# Mutating a nanobody against a Microviridae nonstructural protein

The target was a nonstructural protein from unclassified Microviridae.

Target sequence: MFLYSIYDKRACEFSFPVVLKNDSVAIRWFENSVNQLPAQNYFDYELHEVGAWDSETGITAVNRRVIEVQREEK

Starting nanobody, numbered sequentially along the chain: EVQLQASGGGLVQAGGSLRLSCAASRSLSSDDNLGWYRQAPGKQRELVASILGDSFTYYPDSVKGRFAISRDNAENTVYLQMNSLKPEDTAVYYCNTIDEDGNLFWGQGTQVTVSS

Nothing was measured in a lab: every structure and outcome here is a computer prediction.

## Step 1: p.Ser30Arg and p.Ser50Ile

With p.Ser30Arg in CDR1 and p.Ser50Ile in CDR2, the nanobody performed about as well as the starting design in silico. Arg30 kept serine's hydrogen bond to the backbone of target Ser55 and added some packing there, while Ile50 lay against target Phe16 as Ser50 had. The larger side chains found no new partners, and neither was kept.

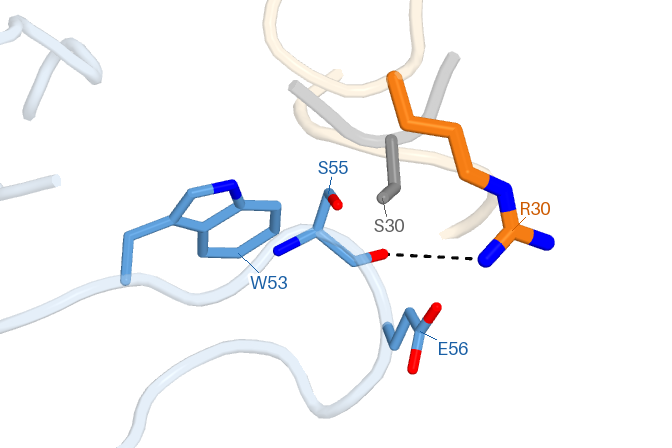
p.Ser30Arg near target Trp53, Ser55 and Glu56, with the old side chain in gray, the new one in orange and target residues in blue. Throughout, dashed lines are the polar contacts of just the one model drawn; the text goes by what most predictions agree on, which may be fewer bonds.

## Step 2: p.Tyr58Ile

The CDR2 mutation p.Tyr58Ile made little difference in silico. Tyrosine had rested on target Phe16, and isoleucine reached Pro17 too. Binder Leu47, Pro60 and Ile98 picked up packing, but binder Ser30 and Asp31 lost hydrogen bonds and Ser50 came off target Phe16. Gains and losses may have cancelled, and the starting design stayed.

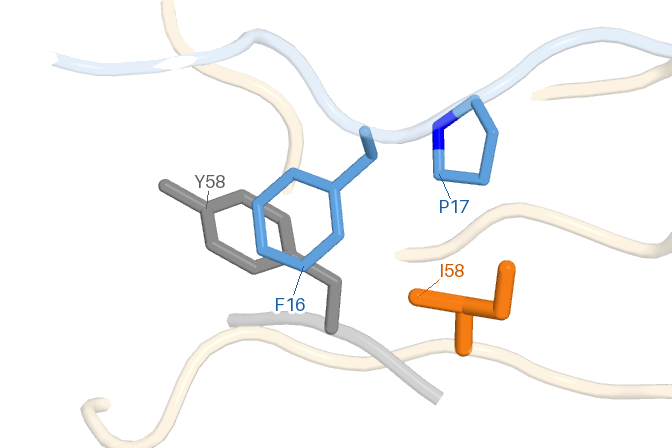
p.Tyr58Ile beside target Phe16 and Pro17.

## Step 3: p.Leu52Val and p.Gly53Ala

Combining p.Leu52Val and p.Gly53Ala in CDR2 gave a variant that underperformed in silico and was dropped. Leu52 had covered a hydrophobic patch of target Phe16, Val19 and Trp53, with binder Gly53 grazing the tryptophan. The variant could not be placed reliably. Valine may have been too short, or alanine may have disturbed the loop.

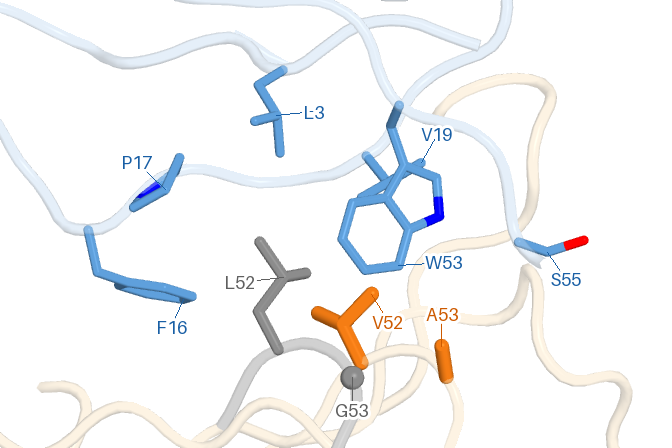
p.Leu52Val and p.Gly53Ala among target Phe16, Val19 and Trp53.

## Step 4: p.Gly53Arg and p.Tyr58Arg

The CDR2 pair p.Gly53Arg and p.Tyr58Arg underperformed the starting design in silico and was discarded. The original residues had sat by target Trp53 and Phe16, respectively. Long, charged side chains plausibly suited this aromatic surface poorly, although no dependable model of the complex emerged to show it.

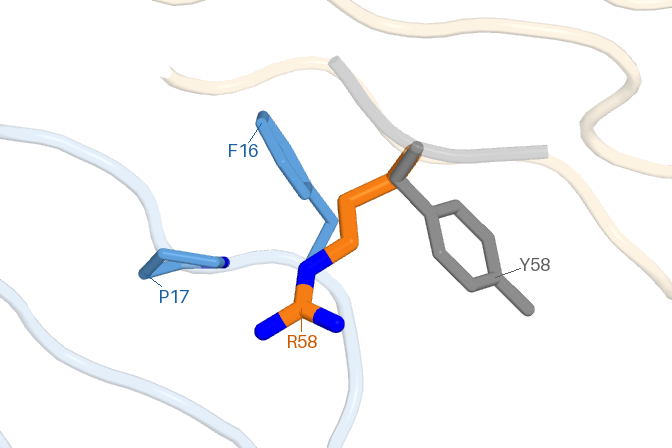
p.Tyr58Arg laid onto the earlier design's pose, beside target Phe16 and Pro17.

## Step 5: p.Asn33Trp and p.Gly53Ala

In silico, p.Asn33Trp in CDR1 together with p.Gly53Ala in CDR2 underperformed, so the starting design remained. Asn33 had touched target Val18 and Val19 and hydrogen-bonded to the Val19 backbone. The variant's binding position was uncertain. Trading a small amide for a bulky ring could have been responsible, as could the added methyl near target Trp53.

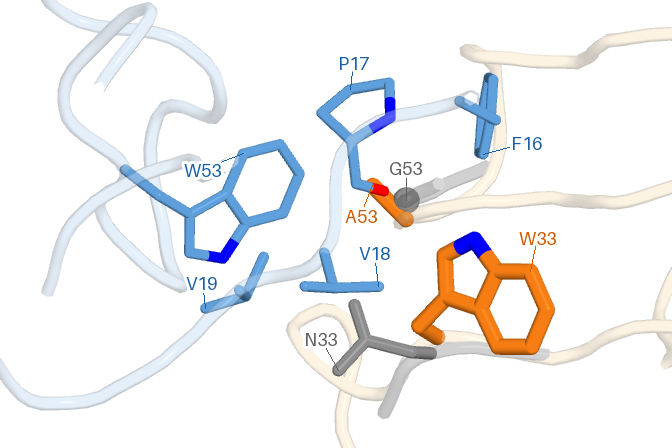
p.Asn33Trp and p.Gly53Ala superimposed on the earlier pose, with target Val18, Val19 and Trp53.

## Step 6: p.Asn33Gln and p.Glu100Ala

The variant carrying p.Asn33Gln in CDR1 and p.Glu100Ala in CDR3 outperformed the start by a wide margin in silico and became the best design so far. Gln33, one methylene longer than asparagine, hydrogen-bonded to the target backbone at Phe16 and Pro17 instead of Val19, and packed against target Phe16 and Val18. Ala100 gave up glutamate's contact with target Met1 but kept the packing and the backbone-to-backbone hydrogen bond with target Lys21.

Elsewhere, binder Asp31 gained contact with target Val19 and a hydrogen bond to target Ser55, and binder Ile98 met target Val18. The interface seemed to have settled into a better fit, though neither mutation could be credited alone.

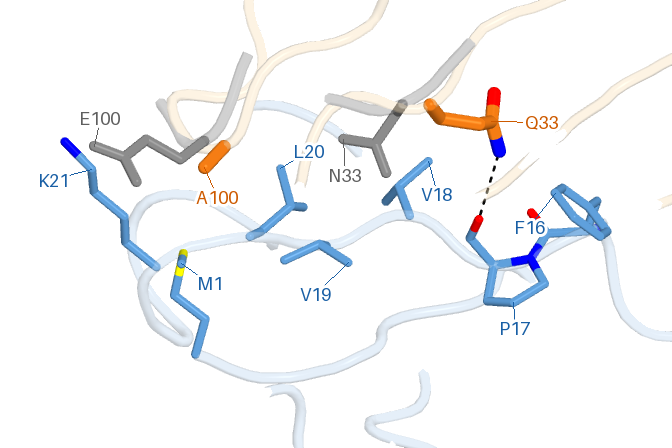
p.Glu100Ala and p.Asn33Gln with target Met1 and the stretch from Phe16 to Lys21.

## Step 7: p.Asp31Tyr and p.Asp101Phe

Together, p.Asp31Tyr in CDR1 and p.Asp101Phe in CDR3 badly underperformed the best design so far in silico and were rejected. Asp31 had hydrogen-bonded to target Trp53 and Ser55, and Asp101 had formed a salt bridge with target Lys21. No reliable complex was predicted, perhaps because large neutral rings could not replace these compact, charged groups.

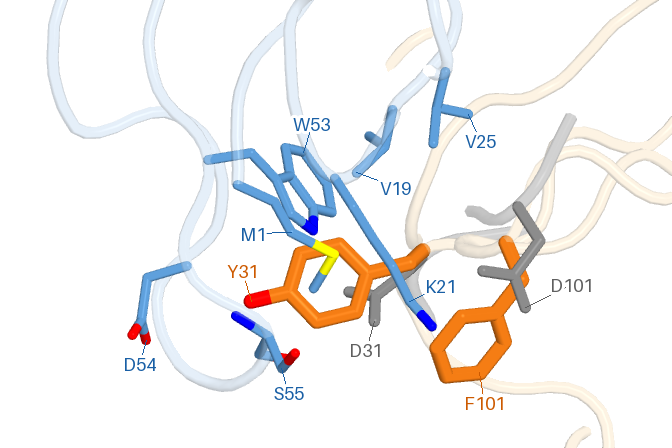
p.Asp31Tyr and p.Asp101Phe laid onto the earlier pose, near target Lys21, Trp53 and Ser55.

## Step 8: p.Ser50Gly

On its own, p.Ser50Gly in CDR2 outperformed the best design so far in silico and was carried forward. Serine had pressed against target Phe16, whereas glycine only brushed it. Binder Asp31 also lost its packing with target Val19, and binder Gln33 with target Val18, so the contacts did not explain the gain. Glycine may have relaxed the local backbone. Simple crowding seemed less likely, since isoleucine had been tolerated in step 1.

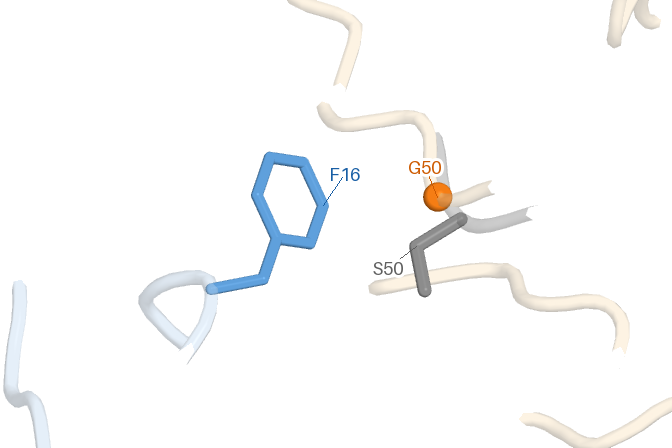
p.Ser50Gly next to target Phe16.

## Step 9: p.Leu52Phe and p.Thr57Tyr

Introducing p.Leu52Phe and p.Thr57Tyr into CDR2 made the design underperform severely in silico, and both were dropped. Leu52 had fitted against target Phe16 and Trp53, while binder Thr57 had only skimmed that phenylalanine. Two extra rings may have overfilled the site, but the modelled arrangement was too uncertain to tell.

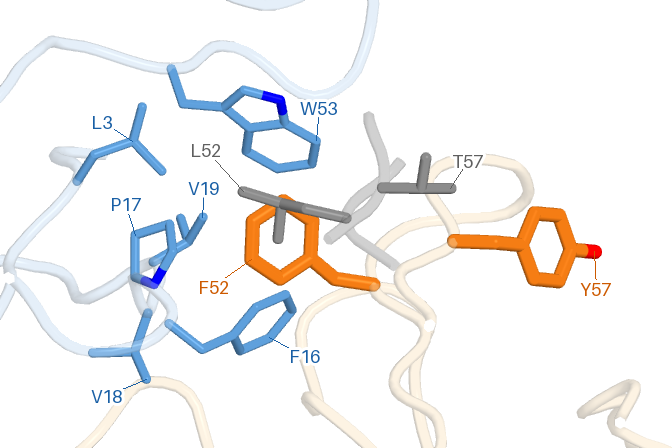
p.Leu52Phe and p.Thr57Tyr around target Phe16, Val19 and Trp53.

## Step 10: p.Ser30Phe and p.Ala100Ser

With p.Ser30Phe in CDR1 and p.Ala100Ser in CDR3, the nanobody outperformed the best design so far in silico, and both mutations were kept. Phe30 exchanged serine's hydrogen bond to the target Ser55 backbone for packing across target Trp53, Ser55, Thr57 and Gly58. Ser100 lost alanine's packing against target Lys21 but held the backbone hydrogen bond. The surface covered by the flat ring was a plausible source of the gain, though it was never tested separately.

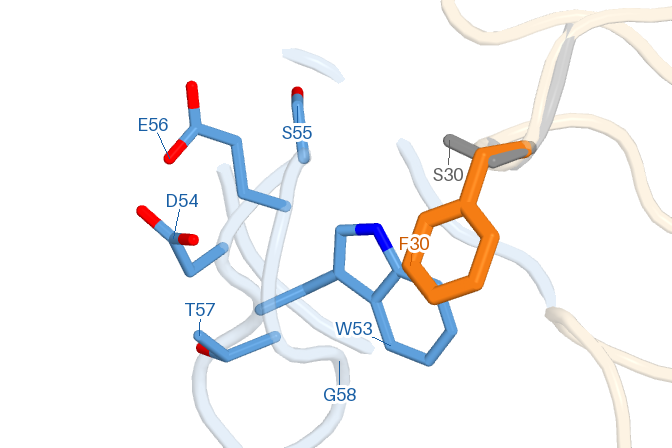
p.Ser30Phe against the target segment from Trp53 to Gly58.

## Step 11: p.Asp31Leu and p.Ser100Met

The pairing of p.Asp31Leu in CDR1 with p.Ser100Met in CDR3 greatly underperformed in silico and was set aside. It yielded no trustworthy binding geometry. Leucine is close to aspartate in size, but its side chain could not make hydrogen bonds to target Trp53 and Ser55. Methionine added bulk where Ser100 had simply bonded, backbone to backbone, with target Lys21. Either could have hurt.

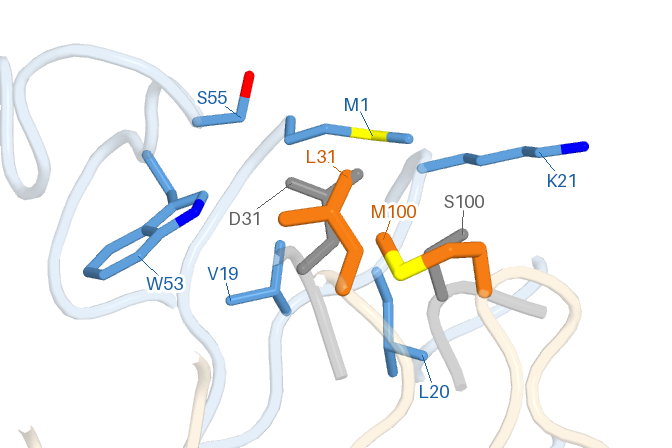
p.Ser100Met and p.Asp31Leu with target Met1, Lys21, Trp53 and Ser55.

## Step 12: p.Asp31Gly and p.Gln33Tyr

Two CDR1 mutations, p.Asp31Gly and p.Gln33Tyr, together underperformed by a large margin in silico and were not kept. The nanobody adopted a different pose, with Tyr33 against target Ser33 and Gln36, and Gly31 just reaching target Val18. Gone were the hydrogen bonds from Asp31 to target Trp53 and Ser55, and from Gln33 to the target backbone, which suggested that they had helped to orient the binder.

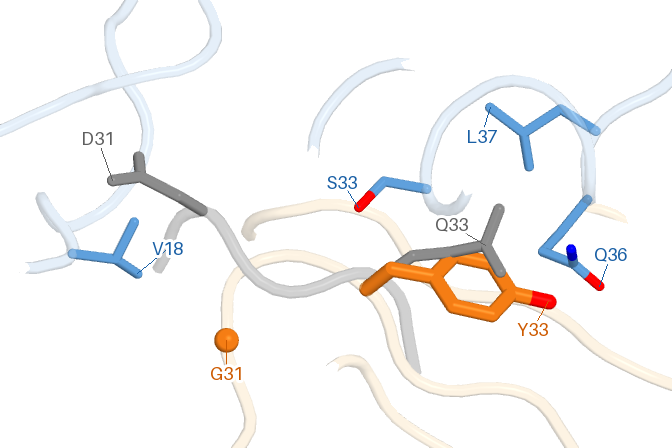
p.Gln33Tyr and p.Asp31Gly near target Val18, Ser33 and Gln36, with the old binder laid onto the new pose.

## Step 13: p.Gly53Tyr and p.Thr57Ile

In silico, the CDR2 combination of p.Gly53Tyr and p.Thr57Ile underperformed heavily and was discarded. The original residues had made only glancing contact with target Trp53 and Phe16, respectively, and the variant had no well-defined placement. Every design that replaced binder Gly53 had fared worse, hinting that the loop needed glycine, but each also carried a second mutation.

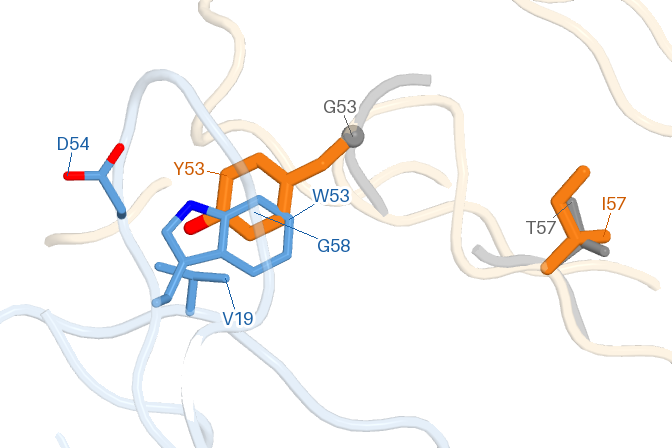
p.Gly53Tyr and p.Thr57Ile overlaid on the earlier pose, near target Val19, Trp53, Asp54 and Gly58.

## Step 14: p.Gly102His

The single CDR3 mutation p.Gly102His strongly underperformed the best design so far in silico, so glycine stayed. Gly102 had lightly touched target Leu20, Val25 and Trp29. Histidine packed against the target helix at Val25, Arg28 and Trp29 and hydrogen-bonded to Arg28. These added contacts looked favorable and did not account for the result.

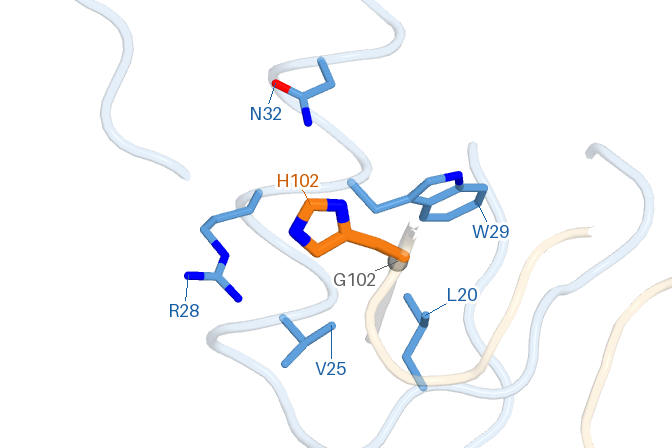
p.Gly102His facing target Val25, Arg28 and Trp29.

## Step 15: p.Ser100Gly and p.Leu104Tyr

A CDR3 with p.Ser100Gly and p.Leu104Tyr left the nanobody roughly level with the best design so far in silico, and neither was adopted. Gly100 preserved the backbone bond to target Lys21, which needed no side chain. Leu104 had lacked a steady partner, whereas Tyr104 lay against target Trp29 and hydrogen-bonded to it and to target Ser33. Binder Gln33 also regained target Val18, yet the extra contacts brought no net benefit.

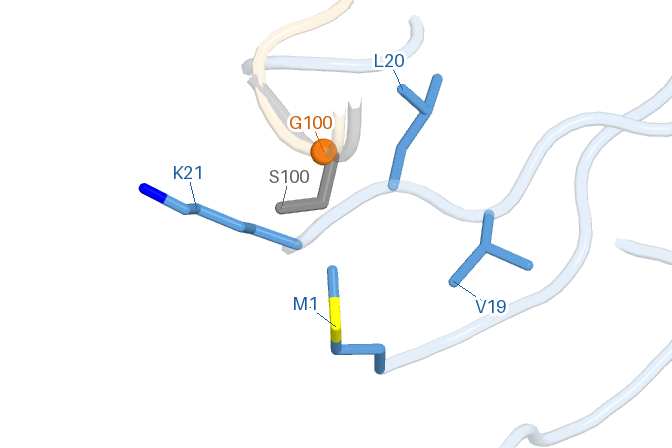
p.Ser100Gly beside target Met1, Val19, Leu20 and Lys21.

## Step 16: p.Asp31Gly and p.Phe56Tyr

The design with p.Asp31Gly in CDR1 and p.Phe56Tyr in CDR2 underperformed sharply in silico and was dropped. Gly31 lacked aspartate's hydrogen bonds and hardly reached target Val19 and Trp53. Phe56 had covered target Phe16, Pro17 and Ile59, but tyrosine retained only Ile59. Binder Phe30 also lost target Thr57, and binder Leu52 lost target Pro17. Both the polar and the hydrophobic losses may have contributed.

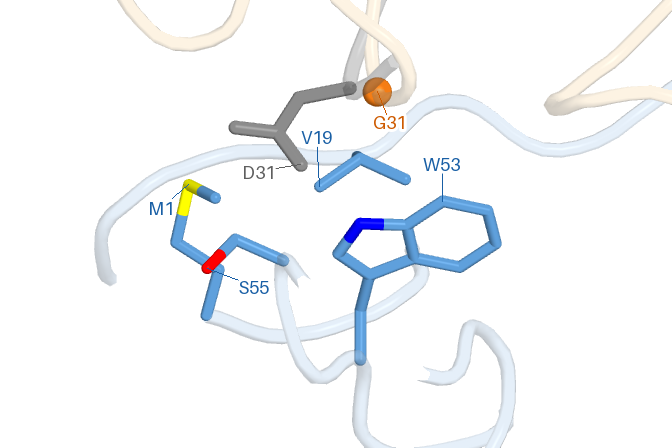
p.Asp31Gly with target Met1, Val19, Trp53 and Ser55.

## Step 17: p.Gly102Glu

Tested alone, p.Gly102Glu in CDR3 greatly underperformed in silico and was rejected. Where glycine had scarcely met the target helix, glutamate packed against its Val25 and Trp29 and formed a salt bridge with its Arg28. Binder Gln33 regained target Val18 too. As with histidine, the contacts did not explain the loss. The loop may have needed glycine's small size or backbone freedom.

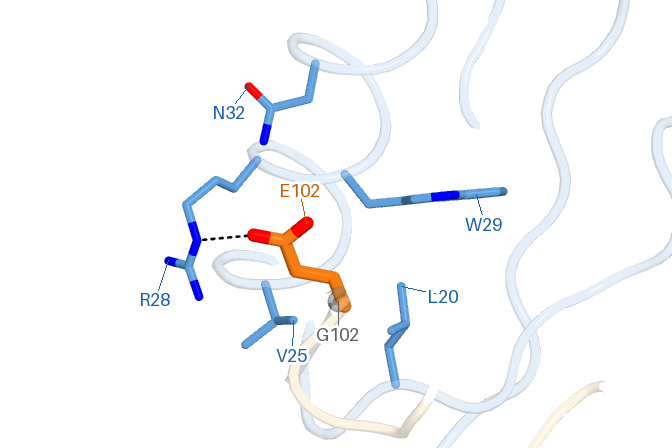
p.Gly102Glu facing target Val25, Arg28 and Trp29.

## Step 18: p.Gly50Phe and p.Asp101Tyr

Against the best design so far, p.Gly50Phe in CDR2 with p.Asp101Tyr in CDR3 underperformed drastically in silico, and neither was kept. The prediction settled on no convincing complex. Tyrosine could not reproduce the salt bridge from Asp101 to target Lys21, and a ring at binder position 50 may have clashed with target Phe16. The two effects could not be separated.

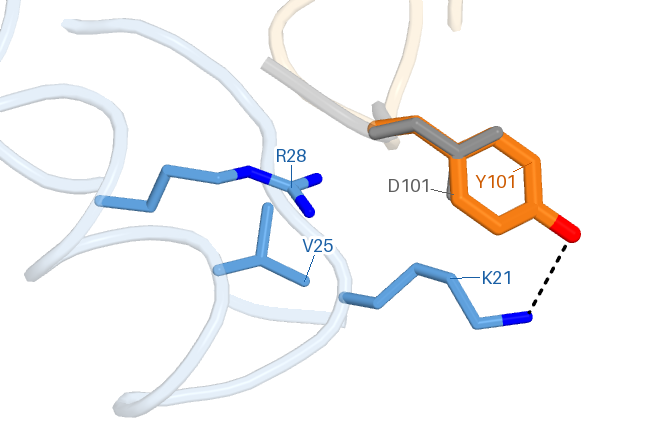
p.Asp101Tyr near target Lys21, Val25 and Arg28.

## The overall best design

The design from step 10 was the best overall and far outperformed the start in silico, with a confidently predicted interface. It carried p.Ser30Phe, p.Asn33Gln, p.Ser50Gly and p.Glu100Ser.

Final sequence: EVQLQASGGGLVQAGGSLRLSCAASRSLSFDDQLGWYRQAPGKQRELVAGILGDSFTYYPDSVKGRFAISRDNAENTVYLQMNSLKPEDTAVYYCNTIDSDGNLFWGQGTQVTVSS

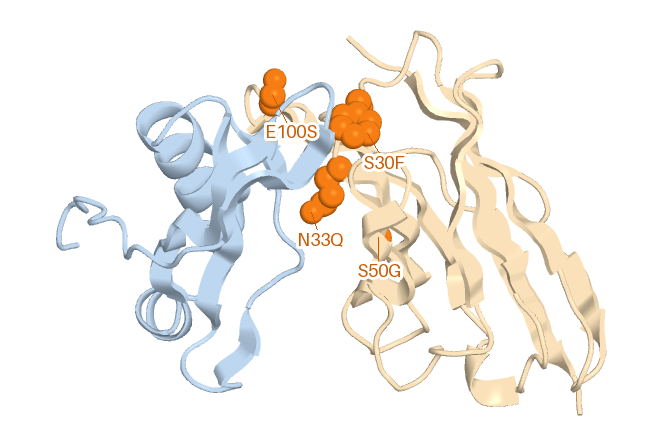
The whole final complex, with the target in pale blue, the binder in pale orange and side chains that differ from the start as orange spheres.

## What this target wants from a binder

The predictions favored hydrophobic cover over the target's Phe16, Pro17 and Trp53. Binder Leu52, Phe56 and Tyr58 shared that job, with isoleucine tolerated at 58. Binder Phe30 extended the cover from target Trp53 toward Gly58, and binder Ile98 lay on target Val18.

They also favored well-placed polar groups on the binder: Asp31 bonding to target Trp53 and Ser55, Gln33 bonding to the target backbone at Phe16 and Pro17, and Asp101 pairing with target Lys21. Binder position 100 held that same lysine through its backbone, and alanine, serine and glycine all preserved the bond.

Glycine was preferred at binder positions 50 and 102, and probably at 53. The clearest thing to avoid was a larger residue at 102, where both replacements did far worse despite adding contacts. On the weaker evidence of paired mutations, the predictions also argued against removing binder Asp31 or Asp101, and against aromatic rings at binder positions 33, 50, 52 and 53.